Q: What is the target, and what is the starting binder?

A: The target is a bacterial CoA-binding domain-containing protein, possibly just one domain of it, and the binder is a nanobody.

Target: MENLVEDFLKQKRFAVAGSFRNESKYAYKILKTLIKKGYEVFPVNPRMSEVEGKACYKTISDIPYSVDVVNIVTPPLITEGILKECLQKGIKRVWLQPGAESEAAIKFCHDNDIKVIYSMCVMLESLKEERHL

Starting nanobody: EVKLVESGGGLVQPGGSLRLSCAASGSDEEFIRMGWYRQTPGKQRDLVADIYPNGLTNYGDSVKGRFTISRDNTKNTVYLQMNSLKPEDTAVYYCYGIADYDEVYWGQGTQVTVSS

Backbone model:
Amino acid sequence: MENLVEDFLKQKRFAVAGSFRNESKYAYKILKTLIKKGYEVFPVNPRMSEVEGKACYKTISDIPYSVDVVNIVTPPLITEGILKECLQKGIKRVWLQPGAESEAAIKFCHDNDIKVIYSMCVMLESLKEERHL
Amino acid sequence: EVKLVESGGGLVQPGGSLRLSCAASGSDEEFIRMGWYRQTPGKQRDLVADIYPNGLTNYGDSVKGRFTISRDNTKNTVYLQMNSLKPEDTAVYYCYGIADYDEVYWGQGTQVTVSS
């Protein structure tokens, strides 16, 4: 698990799927933290076109670049749908924030050889480590 | 206030048909996904069907070919046509709607009973 966290945090391109309606939203805080840490970040939300000066994509599939890690900050029902998009796009690393996970979501990742982190906050873990990017 | 109201449940004989409807009120925006789950006593809810604004649909394996989900193009309303009903389709059917990545709504449920 610790080696998996290290593997994910040394990647460069992150998607964050969640609500960005205001700065109190957990997904918004994660987005800002990852930007400050130097990651290339792609916000994903079906209602927004821009967040923090970055284009916001409606779906994972709409991102026109490769993505190394997808951070999911949604209720489990929505998470399970996003994971299907991740599989279709060839995503190999998924980070389910606390509250986004389900037994079905974790099993889906395992069944499709997607590395999955759950029950851990990417924002807190990234702040523990010096960033080399 | 967003509300989902199901209708069309009831008692039907095996081989019969029912049509469920679910209307959303209190939202000006089109839902990004609407659909149905069902629950039998002592079991977890199972996906029955859902539909996206562009008409893409998903079905649970046990209902494929027998059930058809559709939506009203101008309203947040979905319909479930249930044909060739079997006793194992007996359940409470819950409408759901996803308005945003942090907004999921559920209806109160409507009973469907398939029994001779």
């Amino acid at each position: 698990m610790e080696n998996l966290v290290e593997d994910f945090l040394k990647q460069k391109r992150f998607a964050v799927a969640g609500s960005f309606r205001n700065e109190s939203k957990y997904a918004y805080k994660i987005l800002k933290t990852l930007i400050k840490k130097g990651y290339e970040v792609f916000p994903v939300n079906p209602r927004m076109s821009e967040v923090e000066g970055k284009a916001c994509y409606k779906t994972i599939s709409d991102i026109p670049y490769s993505v190394d890690v997808v951070n999911i900050v949604t209720p489990p029902l929505i998470t399970e749908g996003i994971l299907k998009e991740c599989l279709q796009k060839g995503i190999k690393r998924v980070w389910l924030q606390p509250g986004a996970e389900s037994e079905a979501a974790i099993k889906f990742c395992h069944d499709n050889d997607i590395k999955v982190i759950y029950s851990m906050c990417v924002m807190l873990e990234s702040l523990k480590e010096e960033r080399h990017l | 206030e967003v509300k989902l109201v199901e209708s069309g449940g009831g008692l039907v004989q095996p081989g019969g048909s029912l049509r469920l409807s679910c209307a959303a009120s209190g939202s000006d925006e089109e839902f990004i996904r609407m659909g149905w789950y069902r629950q039998t006593p002592g079991k977890q809810r199972d996906l029955v069907a859902d539909i996206y604004p562009n008409g893409l649909t998903n079905y649970g394996d046990s209902v494929k070919g027998r059930f058809t989900i559709s939506r009203d193009n101008t309203k947040n309303t979905v319909y479930l046509q249930m044909n060739s009903l079997k006793p194992e389709d007996t359940a409470v059917y819950y409408c759901y709607g996803i308005a945003d990545y942090d907004e999921v709504y559920w209806g109160q449920g409507t009973q469907v009973t398939v029994s001779s």

Q: Where is the site?

A: It spans the target's helical stretch from Leu77 onward and nearby loops bearing Ser19, Arg21, Lys25, Asn45, Pro46 and Arg47. Numbering is sequential along each chain, with no antibody scheme. Every structure and outcome here is computed, and nothing is measured in an assay. Each step mutates the best design so far and is compared with it.

Q: The binder's Tyr101, in CDR3, nestles among target Ala17, Gly18, Val44, Asn45, Pro46, Thr74, Ile78 and Ile82. How does Y101L change predicted binding?

A: It erodes it, so Tyr101 stays. The variant has no reliable pose to inspect. Leucine suits a largely nonpolar pocket chemically, but is probably too short and branched to replace a flat ring.

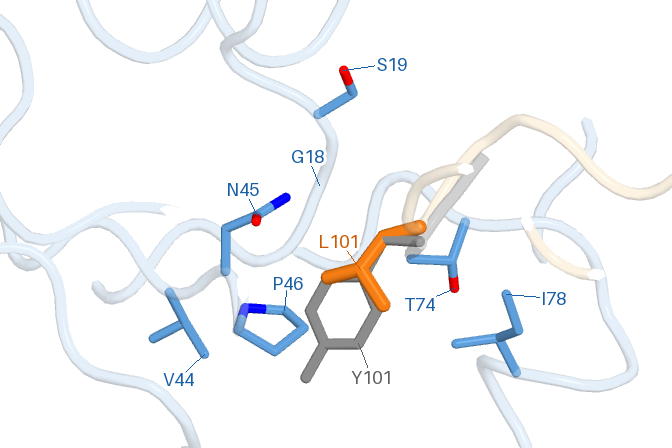
Y101L near target Gly18, Val44, Pro46 and Ile78, with the old side chain gray, the new one orange and target residues blue. In every panel, a dashed line is a polar contact in that particular model; only those that persist from model to model count as bonds in the text.

Q: Statement: Y101R, replacing the same pocket tyrosine, would impair recognition of the target. True?

A: True, predicted recognition is badly impaired, and the mutation is dropped. No convincing complex emerges. Burying a positive charge among the target's valine and isoleucines is likely costly.

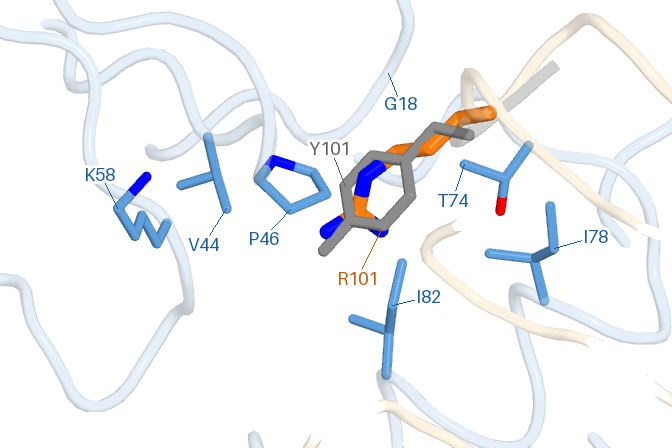
Y101R beside target Val44, Pro46, Ile78 and Ile82.

Q: Next door, the binder's Asp100 hydrogen-bonds to target Asn45. Say we engineer in D100Y. Gain, loss, or no real change?

A: A predicted loss, so Asp100 remains. The placement becomes uncertain. A bulky, neutral ring may be a poor substitute for a short acid near target Asn45 and Arg47.

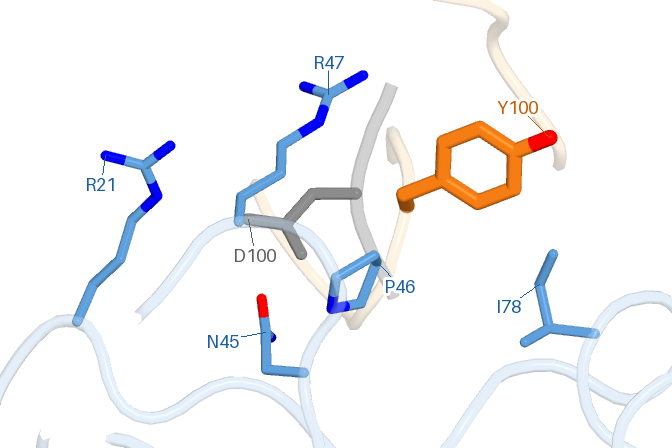
D100Y with target Arg21, Asn45 and Arg47.

Q: The binder's Asn58, in CDR2, has no consistent target contact. What is the net effect of N58Y?

A: A net gain in predicted binding, and this becomes the best design so far. Tyr58 rests against target Lys84. Binder Asp50 gains a salt bridge to that lysine, Tyr52 a hydrogen bond to the backbone of target Gly81, and Val104 contact with target Leu77. Binder Asp102 gives up its packing on target Ser19 and its bridge to Lys25. A ring lying along the lysine's hydrocarbon stem plausibly draws CDR2 onto the helix.

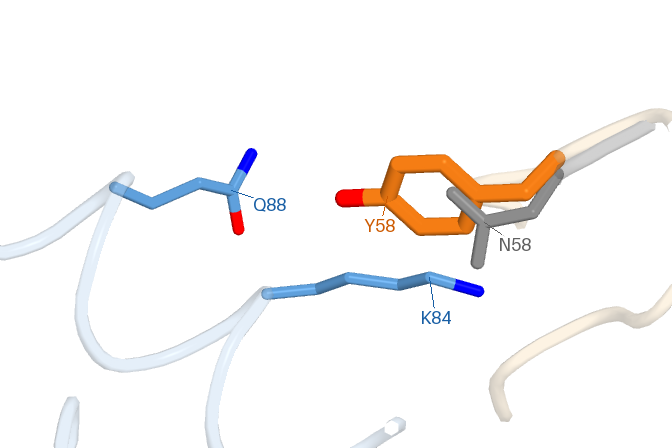
N58Y near target Lys84 and Gln88, with the old binder laid onto the new pose.

Q: With Tyr58 carried forward, binder Tyr101 still occupies the pocket by target Val44 and Ile82. How does Y101W change affinity?

A: It is predicted to lower it sharply, and is discarded. The binder finds no dependable position. Tryptophan is aromatic, but its double ring is probably too large here.

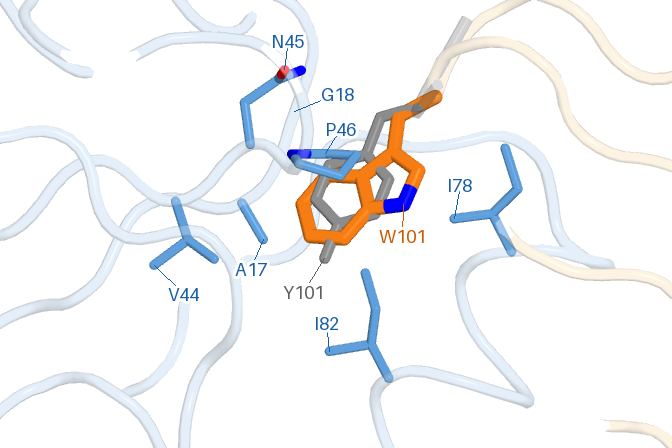
Y101W among target Ala17, Val44, Pro46 and Ile82.

Q: Binder Asp100 now lies against target Arg47 as well as hydrogen-bonding to Asn45. Briefly, what does D100E do to binding?

A: It erodes predicted binding, so aspartate stays. Glu100 only grazes target Arg21, Asn45, Arg47 and Ile78. Binder Arg45 gains a salt bridge to target Glu80, and Asp102 recovers target Ser19 and Lys25, but the Asp50 bridge and Tyr52 hydrogen bond disappear. Since the charge is unchanged, aspartate's short reach seems to matter.

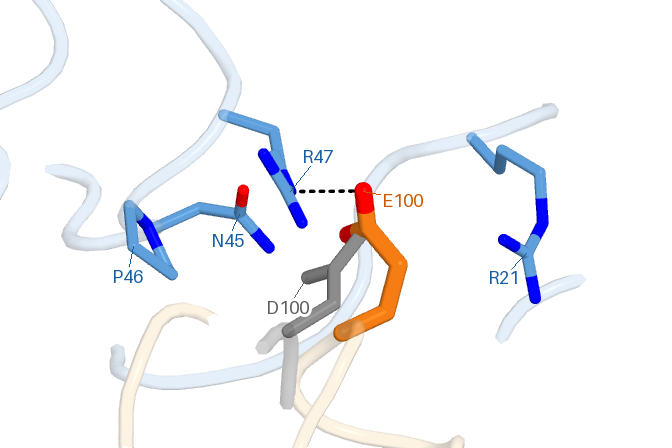
D100E beside target Arg21, Asn45 and Arg47.

Q: Binder Tyr52, in CDR2, sits on target Gly81 and hydrogen-bonds to its backbone. Statement: Y52W would impair recognition. True?

A: True, and the predicted damage is large, so it is not kept. There is no trustworthy pose. Glycine lets a ring approach the helix closely, and the wider indole may not fit that spot.

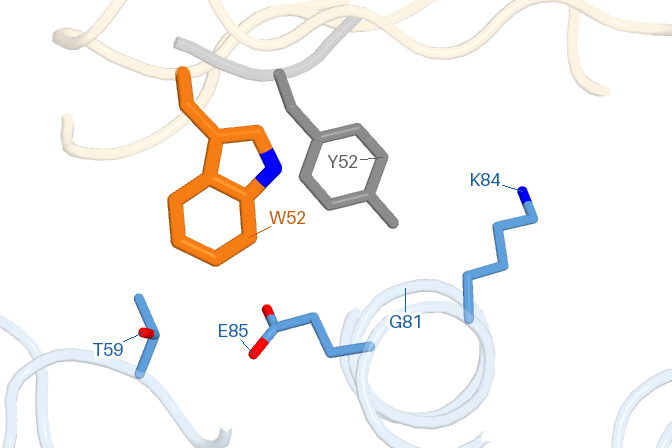
Y52W near target Gly81, Lys84 and Glu85.

Q: Back in the pocket, binder Tyr101 touches target Gly18, Pro46, Thr74 and their neighbors. What is the net effect of Y101M?

A: A large net loss in predicted binding, so tyrosine is retained. The complex is poorly defined. Methionine is nonpolar and adaptable, but presumably lacks the broad, rigid face this pocket favors.

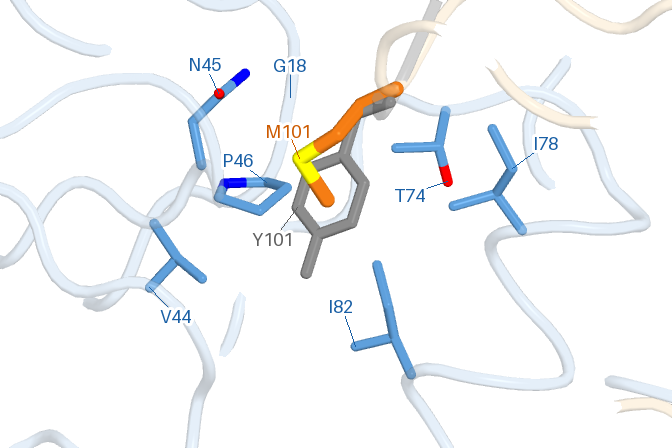
Y101M among target Gly18, Pro46, Thr74 and Ile78.

Q: Binder Asp50, in CDR2, forms a salt bridge with target Lys84. Say we introduce D50G. Gain, loss, or no real change?

A: A large predicted loss, and Asp50 stays. No clear binding arrangement appears. Glycine removes the lysine's charge partner and may also loosen the binder's backbone.

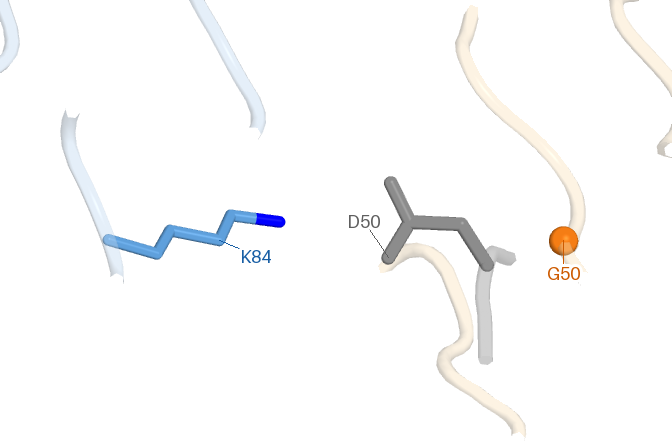
D50G with target Lys84.

Q: How does D50F, replacing that same partner of target Lys84, change affinity?

A: It is expected to lower it, and is set aside. Phe50 leans on target Gly81 and Lys84 but cannot form the salt bridge. Binder Asp102 regains target Ser19 and Lys25, while the Tyr52 hydrogen bond goes, as does the packing of Asp100 on target Arg47 and Val104 on Leu77. Bulk apparently makes up only partly for the missing charge.

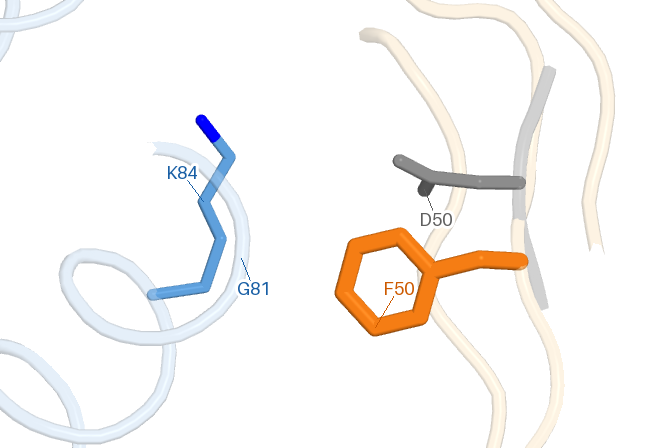
D50F beside target Gly81 and Lys84.

Q: Binder Tyr58 rests on target Lys84. How does Y58S change binding?

A: It erodes predicted binding severely, so Tyr58 stays. The pose is too uncertain to read. Serine keeps a hydroxyl but is probably too small to cover the lysine.

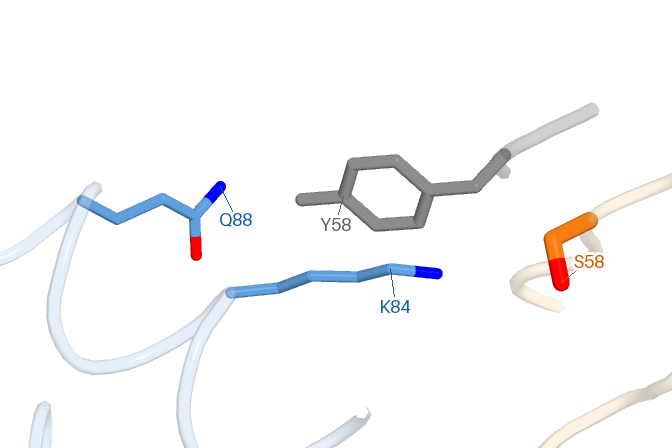
Y58S near target Lys84 and Gln88.

Q: Statement: Y58H, putting a different ring where tyrosine meets target Lys84, would impair recognition. True?

A: True, in the prediction, and it is not adopted. His58 makes no lasting contact. The binder's Asp50 bridge, Tyr52 hydrogen bond and Asp100 packing are lost, while Asp102 returns to target Ser19 and Lys25. This largely undoes N58Y, suggesting that the position needs a longer, less polar ring.

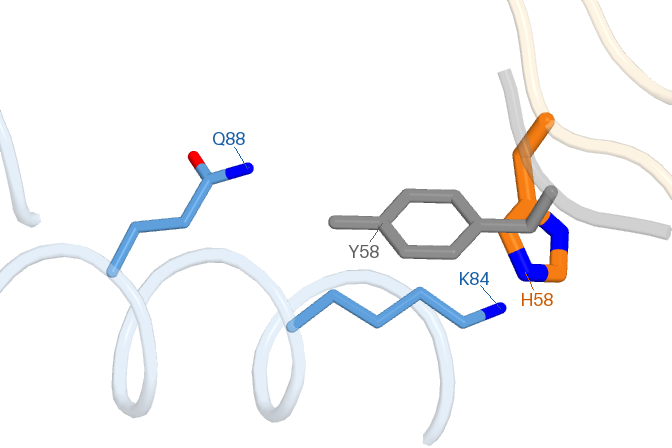
Y58H with target Lys84 and Gln88.

Q: Binder Tyr52 still lies on target Gly81, hydrogen-bonded to its backbone. Say we make Y52F. Gain, loss, or no real change?

A: A large predicted gain, making this the best design so far. Phe52 gives up the hydrogen bond but packs across target Gly81, Lys84 and Glu85. Binder Glu30 gains a salt bridge to target Lys58, Ile32 reaches target Thr59, and Asn54 hydrogen-bonds to target Gln88. Without the hydroxyl, the ring may settle more snugly on the helix, so a modelled hydrogen bond is not always worth preserving.

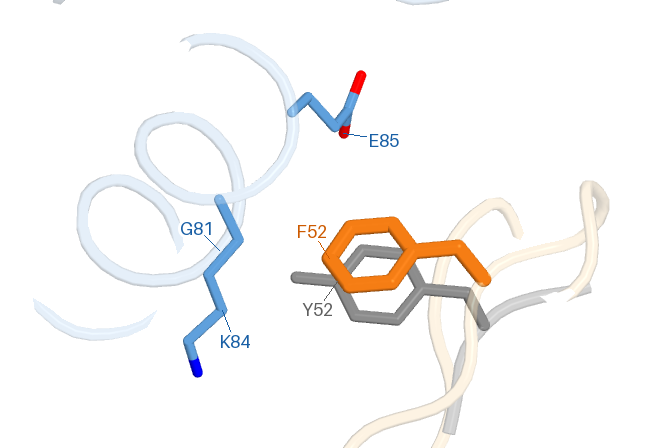
Y52F beside target Gly81, Lys84 and Glu85.

Q: With Tyr58 and Phe52 in place, binder Tyr101 has its original pocket contacts, from target Ala17 to Ile82. What is the net effect of Y101F?

A: A net loss in predicted binding, so Tyr101 stays. Phe101 touches the same residues, and only binder Ile32's contact with target Thr59 is lost. The contacts do not explain the drop well. The hydroxyl may help fill the pocket, though it has no identified hydrogen bond.

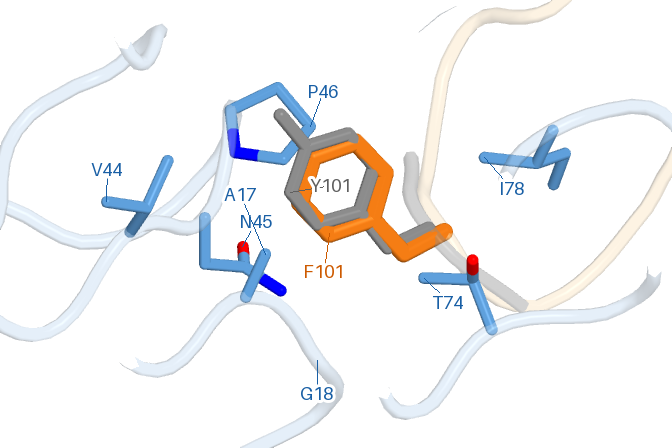
Y101F among target Ala17, Gly18, Val44 and Thr74.

Q: Binder Asp102, in CDR3, has a salt bridge to target Arg21. How does D102E change affinity?

A: It is predicted to raise it, and becomes the best design so far. Glu102 trades Arg21 for a bridge to target Lys25, and both touches and hydrogen-bonds to target Ser19. Aspartate makes similar contacts in designs where CDR2 has less hold on the helix. The extra methylene probably lets the binder reach both patches at once.

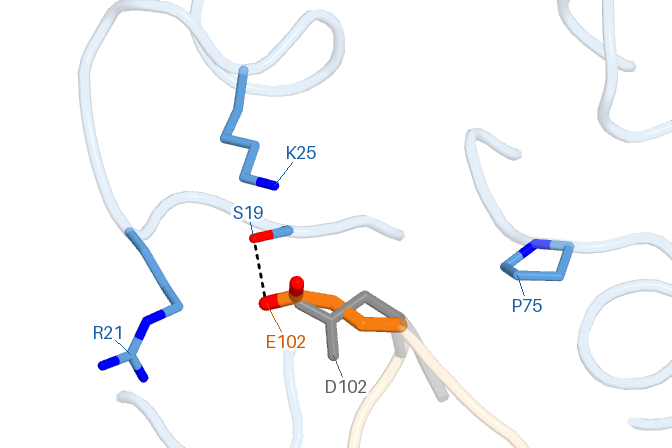
D102E near target Ser19, Arg21 and Lys25.

Q: Glu102 is carried forward. Binder Arg33, in CDR1, hydrogen-bonds to the backbone of target Leu77 and Ile78 and lies against Gly81. How does R33I change binding?

A: It erodes predicted binding, so arginine stays. Ile33 keeps only the Gly81 contact. Its side chain cannot donate hydrogen bonds, which likely explains the loss despite the nonpolar surroundings.

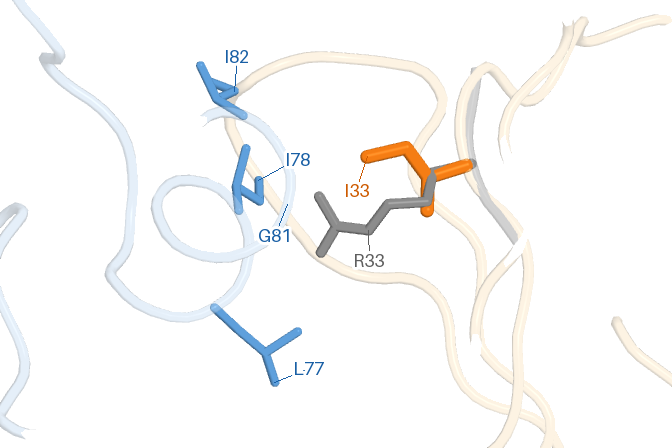
R33I with target Leu77, Ile78 and Gly81.

Q: Binder Ile32 touches target Pro46 and Thr59. Statement: I32V would impair recognition. True?

A: Not true; predicted recognition stays about steady, and Ile32 is retained. Val32 touches the same residues, so isoleucine's extra carbon seems to add little.

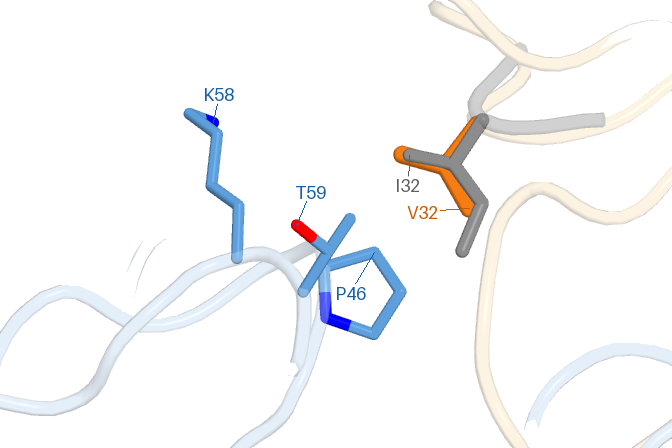
I32V beside target Pro46 and Thr59.

Q: Which design is best overall?

A: The one carrying N58Y+Y52F+D102E, which has a confidently modelled interface and is predicted to bind far better than the start.

Final nanobody: EVKLVESGGGLVQPGGSLRLSCAASGSDEEFIRMGWYRQTPGKQRDLVADIFPNGLTYYGDSVKGRFTISRDNTKNTVYLQMNSLKPEDTAVYYCYGIADYEEVYWGQGTQVTVSS

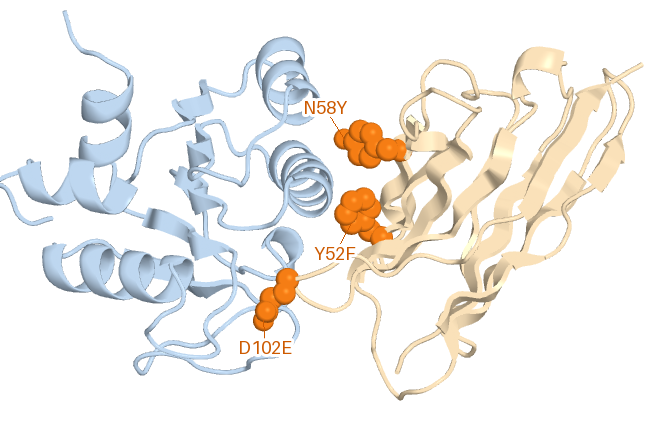
The whole final complex, with the target pale blue, the binder pale orange and side chains that differ from the start as orange spheres.

Q: What does this target want from a binder?

A: The predictions favor tyrosine at binder position 101, in the pocket around target Val44, Pro46, Ile78 and Ile82. Flanking it, they favor acids of particular lengths: aspartate at 100 by target Arg47, and glutamate at 102 for target Ser19 and Lys25.

Along the helix, they favor binder Phe52 over target Gly81, with Tyr58 packing on target Lys84 and Asp50 pairing with its charge. Binder Arg33 supplies hydrogen bonds to the target backbone. The binder's Tyr37, Tyr96, Ile98, Val104 and Trp106 cover target Leu77 and Ile78, though no step varies them. Position 32 accepts isoleucine or valine.

The predictions argue against every replacement tried at 101, even phenylalanine, and against tryptophan at 52, longer side chains at 100, smaller polar ones at 58, and losing the acid at 50 or the hydrogen-bond donor at 33.